# Tuning a helical minibinder against a Nocardioides epoxide hydrolase family protein

How does a small, glutamate-rich protein hold on to a surface where leucines, valines and aromatic rings lie among positively charged arginines? Covering such a site displaces water, which is favorable over nonpolar side chains but costly wherever a polar group is left without a partner. That is the problem posed by this limonene-1,2-epoxide hydrolase family protein from Nocardioides.

The target: MTEPRDVVRAFLEHLDAGETDRANALLAPDVEWRNTRLPTVRGAKVAEALDMLTARGVGVRVELHHVGADGSTVLTDRHDTLTWKAYGSRFHVDGTFEVRDGLITLWDDRFSWGEASVASVAGLLRLLRGAR

The starting binder, 63 residues forming two helices joined by a loop: NEEEAEEIIEEFERAFEEVAELMKEIFEYIYGDDPDFNEEEMEEFFENVYKRGLKILKEELSQ

Predicted structure:
Amino acid sequence: MTEPRDVVRAFLEHLDAGETDRANALLAPDVEWRNTRLPTVRGAKVAEALDMLTARGVGVRVELHHVGADGSTVLTDRHDTLTWKAYGSRFHVDGTFEVRDGLITLWDDRFSWGEASVASVAGLLRLLRGAR
Amino acid sequence: NEEEAEEIIEEFERAFEEVAELMKEIFEYIYGDDPDFNEEEMEEFFENVYKRGLKILKEELSQ
């Protein structure tokens, strides 16, 4: 059985490993994916989005610092690095997840767009230096 | 020298365009049909990344 915390940890580990099919298998049919200041993505579109990212060679590396649960709610403290070729942008993410019947029904990532901007600049400079 | 600096700036601009085009394609795929998606904020984000990156690069090239 699947303590909510263990479900979220597995989900993030699958994303980190590029195992998108296995990550998608942990999403509920009615999942909501939220990202700071962006509209909510719902249902099958969440898995479709992750599949498209993978198909375009976009990956994520997850550094999970803390994960804790309060009942069905799981809170994560982590850094995510979005990758593409030599590009990589690393930023802090606070995640709130809801888990029901072993499946994720809410995936709510909160982060600073200001930090993401700085991380994107660093990622571009790494891409430039890598090409040289 | 000035020619080498211009070439490096052009390489930066090409790298920016590649990443920005990819990210815009992703945002359009995921959010393009959502009336609450603010494309202007997305464009401002990319403009800020470009400006900051260019400023840093030019400062490094002038040293």

All structures and binding outcomes here are computed predictions, not measurements. Each round mutates the reference, the best design so far, and only improvements carry forward. Mutations are always in the binder.

## Round 1: Phe12→His + Ile30→Tyr + Leu57→Tyr

This variant brings a large loss in predicted affinity. The original side chains all meet nonpolar target residues: Phe12 lies against Leu124 and Leu125, Ile30 against Ala49, and Leu57 against Leu128. Added polarity or bulk may be responsible, but the variant cannot be placed reliably on the target, so its contacts are unknown.

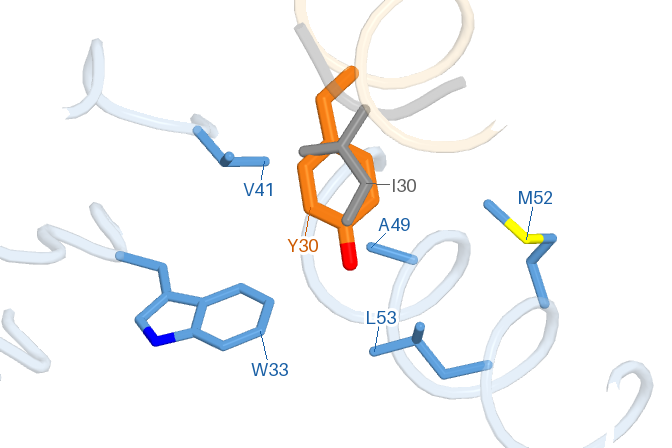
Ile30→Tyr near target Val41, Ala49 and Met52, with the old side chain gray, the new one orange and target residues blue. In every panel, a dashed line is a polar contact in that particular model; the description keeps to bonds found in a majority of the models.

## Round 2: Phe12→Leu + Asp36→Gly

As a variant of the reference, this pair is a much weaker predicted binder. Leu12 keeps target Leu124 but trades Leu125 for Leu128. In the binder's loop, Gly36 and Asp34 both let go of target Pro39. The missing ring and a more flexible loop are both plausible causes.

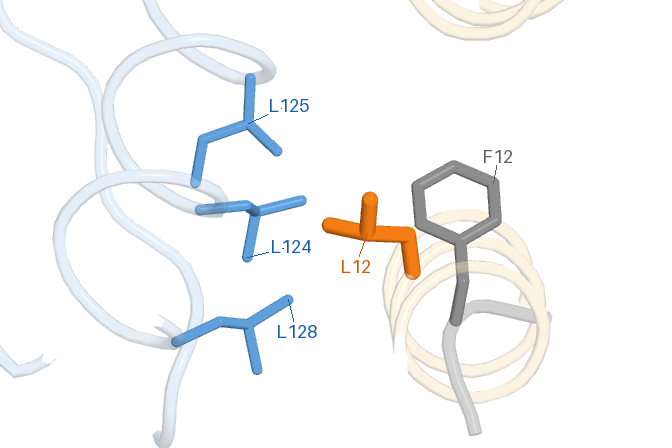
Phe12→Leu beside target Leu124, Leu125 and Leu128.

## Round 3: Tyr31→Ile + Phe45→Leu

These mutations likely disfavor complex formation. Tyr31, ending the first helix, covers target Leu38, Pro39 and Val41, whereas isoleucine reaches only Pro39. In the second helix, Leu45 keeps target Trp113 but leaves Ala116 and Ser117 for Arg37 and Leu38. The binder shifts, suggesting that one or both rings help seat it.

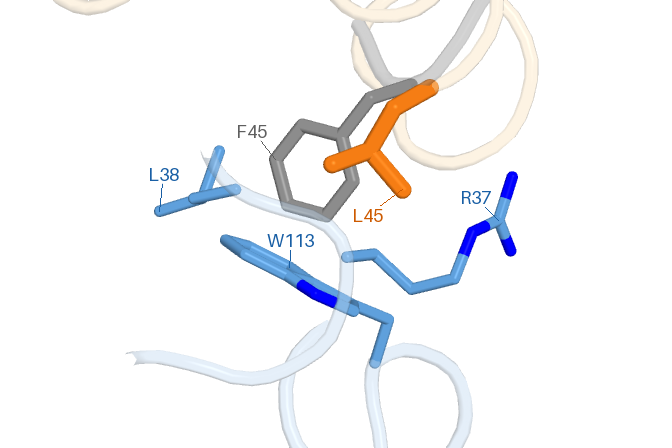
Phe45→Leu near target Arg37, Leu38 and Trp113, with the old binder overlaid on the new pose.

## Round 4: Leu22→Phe + Phe45→Trp

With these mutations, the binder is predicted to bind more tightly, and it becomes the reference. Phe22, in the first helix, retains target Arg56 and Trp84 and adds Val58. Trp45 still rests on target Trp113, Ala116 and Ser117, and adds a hydrogen bond to the Trp113 backbone that phenylalanine's ring cannot make. Either change could supply the gain.

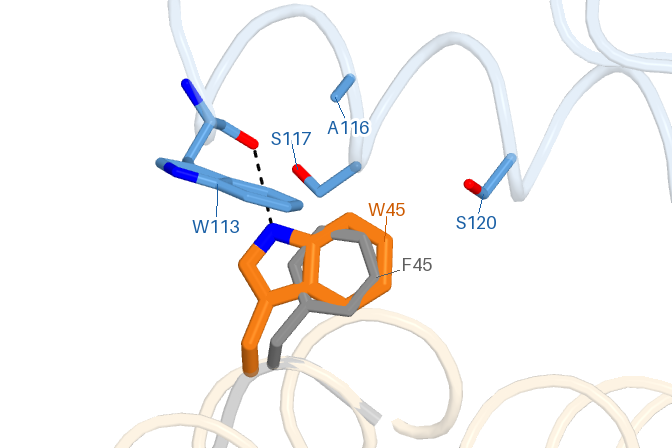
Phe45→Trp among target Trp113, Ala116, Ser117 and Ser120.

## Round 5: Phe16→His + Tyr31→Phe + Asn48→His

Predicted affinity falls for this variant. His16 keeps target Leu124, Phe31 keeps tyrosine's partners, and His48 only grazes target Ser117. Elsewhere, binder Phe27 loses target Trp113. A polar histidine may be a poor neighbor for leucine, though its effect is not isolated.

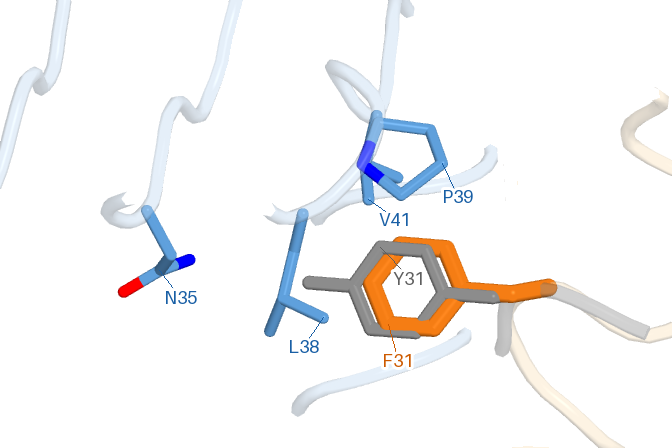
Tyr31→Phe against target Leu38, Pro39 and Val41.

## Round 6: Phe16→Tyr + Glu41→Ala + Trp45→Tyr

This combination is modelled as about as effective a binder as the reference. Tyr16 stays on target Leu124, while Ala41 gives up a salt bridge to target Arg37. Tyr45 preserves tryptophan's packing, but its hydrogen bonds go to target Ser120 and the backbone of Ala116 and Ser117. Gains and losses may cancel.

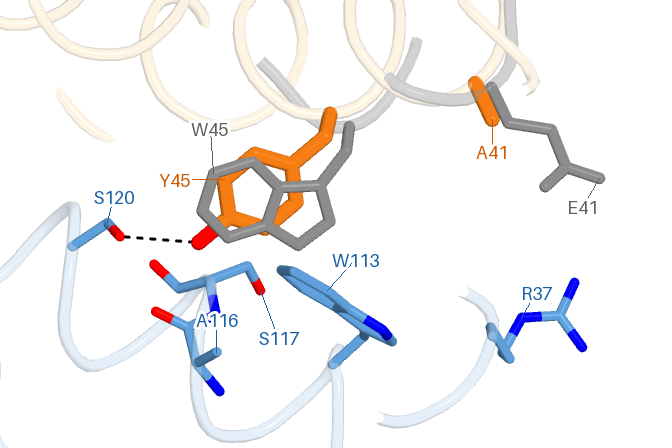
Trp45→Tyr + Glu41→Ala with target Arg37, Trp113, Ala116, Ser117 and Ser120.

## Round 7: Tyr31→Phe + Trp45→Phe

This pair likely makes the complex less favorable. Both rings keep their packing partners, but target Trp113 loses its backbone hydrogen bond from position 45 and its contact with binder Phe27. This hints that position 45 prefers a ring that can donate a hydrogen bond.

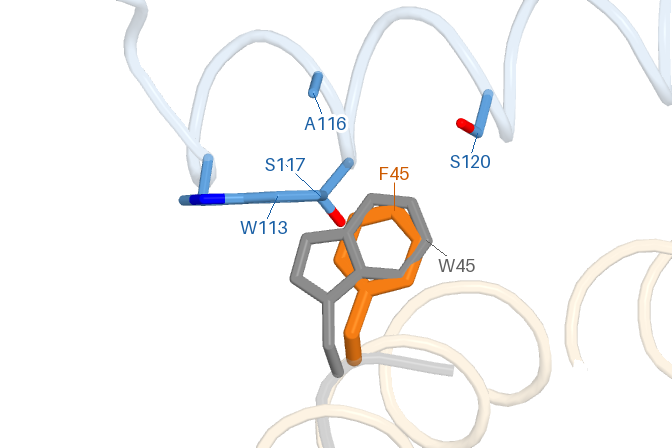
Trp45→Phe beside target Trp113, Ala116 and Ser117.

## Round 8: Tyr29→Ala + Ile56→Phe + Leu57→Tyr

So mutated, the binder is expected to bind much like the reference. Ala29 nearly loses target Met52. In the second helix, Phe56 settles against target Val121, and Tyr57 keeps target Leu128 while adding Leu125 and a hydrogen bond to Arg132. These additions may offset packing lost along the first helix.

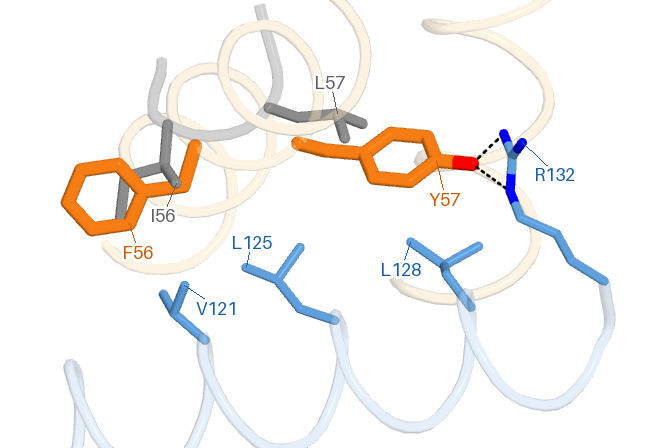
Leu57→Tyr + Ile56→Phe with target Val121, Leu125, Leu128 and Arg132.

## Round 9: Ala15→Arg + Ile30→Val + Arg52→Lys

The result is near parity in predicted affinity. Where alanine only brushes the target, Arg15 lies against its Tyr87 and Leu127. The shorter Val30 draws back from target Ala49 and Met52, and Lys52 exchanges target Val118 for a hydrogen bond to Ser117. The trades appear to balance.

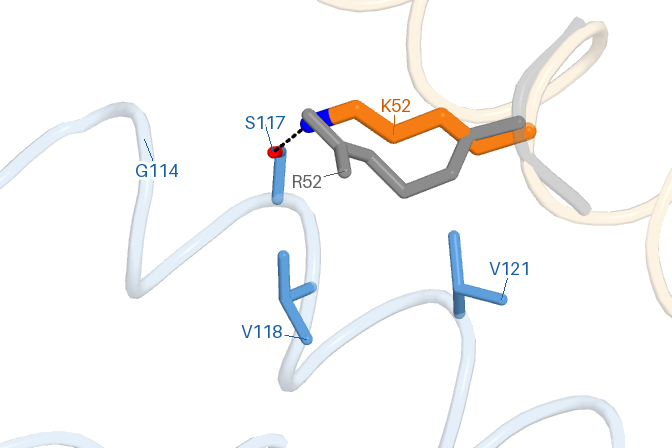
Arg52→Lys near target Ser117, Val118 and Val121.

## Round 10: Phe12→Ile + Ile26→Asp + Trp45→Asn

This variant is a far weaker predicted binder than the reference, and its pose shifts. Ile12 holds only Leu124 among the target's leucines, and Asn45 abandons the patch around target Trp113. Asp26 gains a salt bridge to target Arg56 but loses Leu53. The new ion pair apparently cannot repay so much lost nonpolar packing.

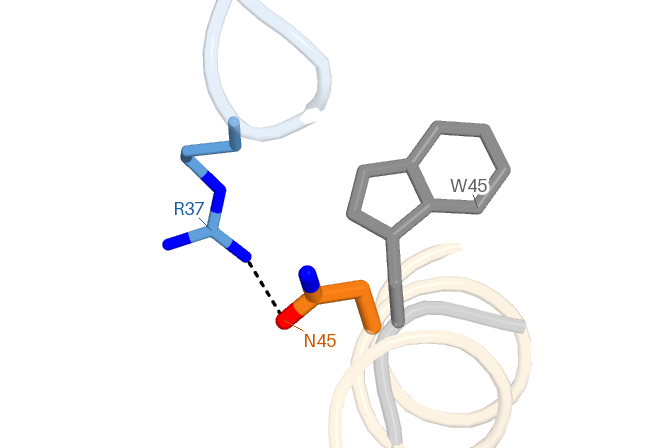
Trp45→Asn near target Arg37, with the old binder overlaid on the new pose.

## Round 11: Ile8→Thr + Ala15→Leu + Tyr31→Phe

These mutations likely favor complex formation, and all three enter the reference. Along the first helix, glancing contacts become steady ones: Thr8 meets target Leu128, and Leu15 nestles against target Leu127 and Leu128. Phe31 keeps tyrosine's contacts and also appears in two losing variants. Leucine filling the space left by alanine is therefore an attractive explanation, though untested alone.

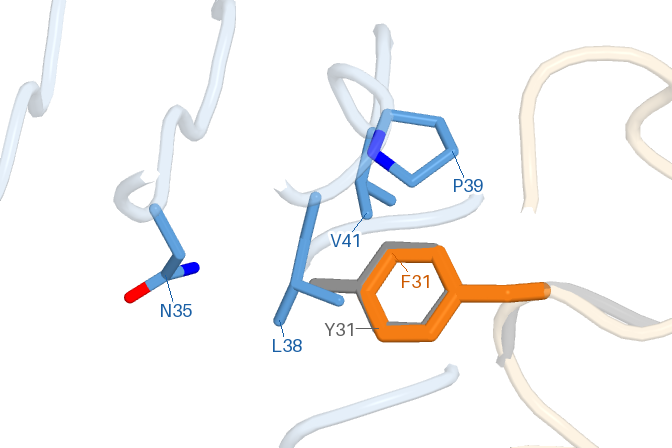
Tyr31→Phe with target Asn35, Leu38, Pro39 and Val41.

## Round 12: Met23→Phe + Asn38→Ser + Asn48→His

With these changes, the binder is predicted to bind about as tightly as the new reference. None of the original residues touches the target steadily. Phe23 now reaches target Leu82, Trp84 and Tyr87, while Ser38 stays clear and His48 skims target Ser117. The contacts do not explain why the extra packing earns nothing.

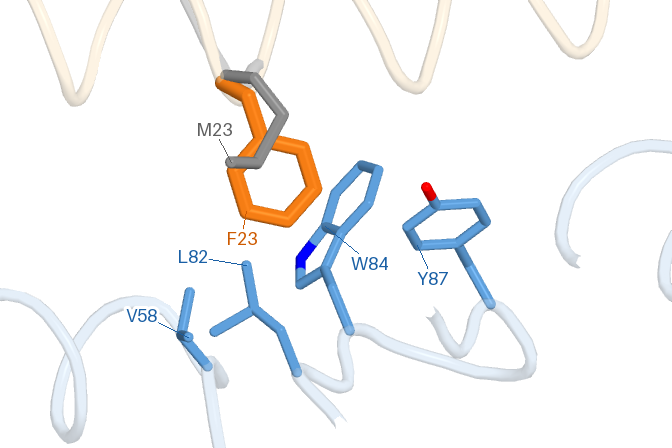
Met23→Phe beside target Leu82, Trp84 and Tyr87.

## Round 13: Asn1→Ser + Met23→Phe + Tyr29→Arg

Predicted affinity stays about level. Ser1 makes no lasting contact, and Phe23 repeats its new packing. Arg29 keeps target Met52 but brings positive charge close to target Arg56. Repulsion could mask a benefit, although Phe23 brings no evident gain in the previous round either.

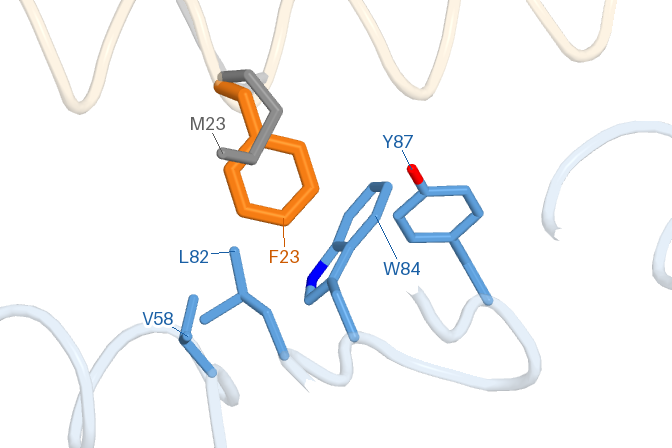
Met23→Phe among target Val58, Leu82, Trp84 and Tyr87.

## Round 14: Glu44→Ala + Ile56→Thr

This pair gives a binder computed to be roughly as effective as the reference. Position 44 has no steady target partner before or after. Thr56 touches target Leu125 as isoleucine does, so a smaller branched side chain seems sufficient.

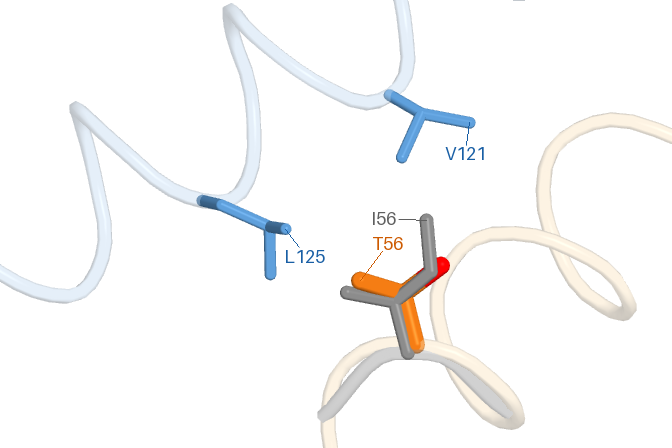
Ile56→Thr near target Val121 and Leu125.

## Round 15: Leu15→Glu + Phe31→Ile + Glu60→Asp

These mutations likely disfavor complex formation strongly. Glu15 retreats from target Leu127 and Leu128, and Ile31 loses target Val41, while Asp60 preserves the salt bridge to target Arg129. The probable costs are a carboxylate among leucines and poorer coverage of the target's loop.

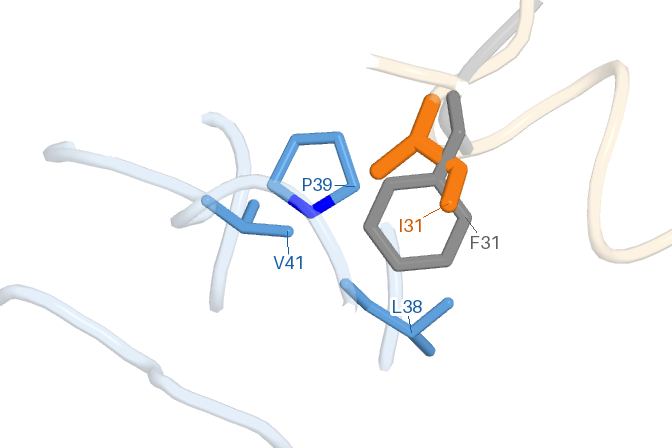
Phe31→Ile beside target Leu38, Pro39 and Val41.

## Round 16: Leu15→Ile + Glu18→Val + Phe22→Met

Carrying these mutations, the binder is predicted to bind far more loosely. Its pose shifts, and Ile15 leaves the target's leucines for Tyr87. Val18 forfeits a salt bridge to target Lys85, and Met22 loses target Trp84. Isoleucine and valine also branch close to the backbone, which may strain the helix.

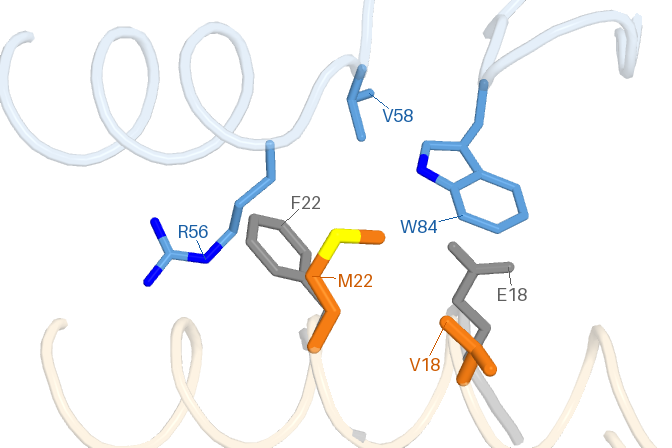
Phe22→Met + Glu18→Val near target Arg56, Val58 and Trp84, with the old binder overlaid on the new pose.

## The final design: Ile8→Thr + Ala15→Leu + Leu22→Phe + Tyr31→Phe + Phe45→Trp

The best design comes from round 11. It is predicted to bind better than the start, with a confidently modelled interface.

Its sequence: NEEEAEETIEEFERLFEEVAEFMKEIFEYIFGDDPDFNEEEMEEWFENVYKRGLKILKEELSQ

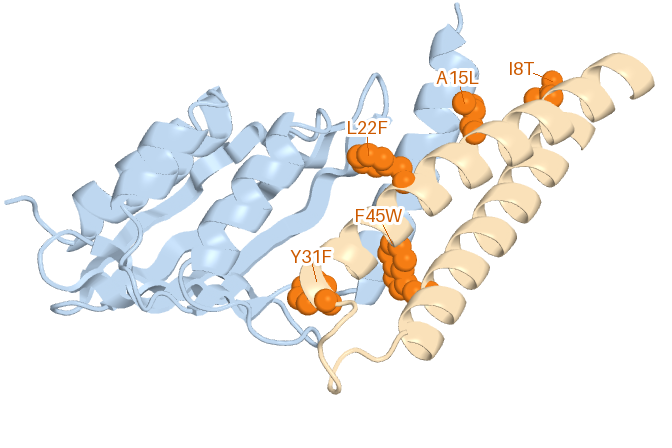
The final complex, with the target pale blue, the binder pale orange and the mutated side chains as orange spheres.

## What this target wants

The predictions favor broad nonpolar coverage from the binder's first helix. Phe12 and Leu15 cover the target's leucines from Leu124 to Leu128, Phe22 reaches target Val58 and Trp84, and Ile26 meets target Met52 and Leu53. Position 31 does best with an aromatic ring over the target's Pro39 loop. On the second helix, position 45 favors a ring that also donates a hydrogen bond: tryptophan, or possibly tyrosine. Around this core, binder Glu18, Glu25, Glu41 and Glu60 pair with the target's positive charges.

Because mutations come in groups, these preferences remain inferences. Binder positions 23, 29, 44 and 56 look tolerant, and extra contacts do not guarantee a gain. The predictions argue against removing the rings at 12, 22, 31 or 45, and against placing acidic side chains at 15 or 26, where the binder faces nonpolar target surface.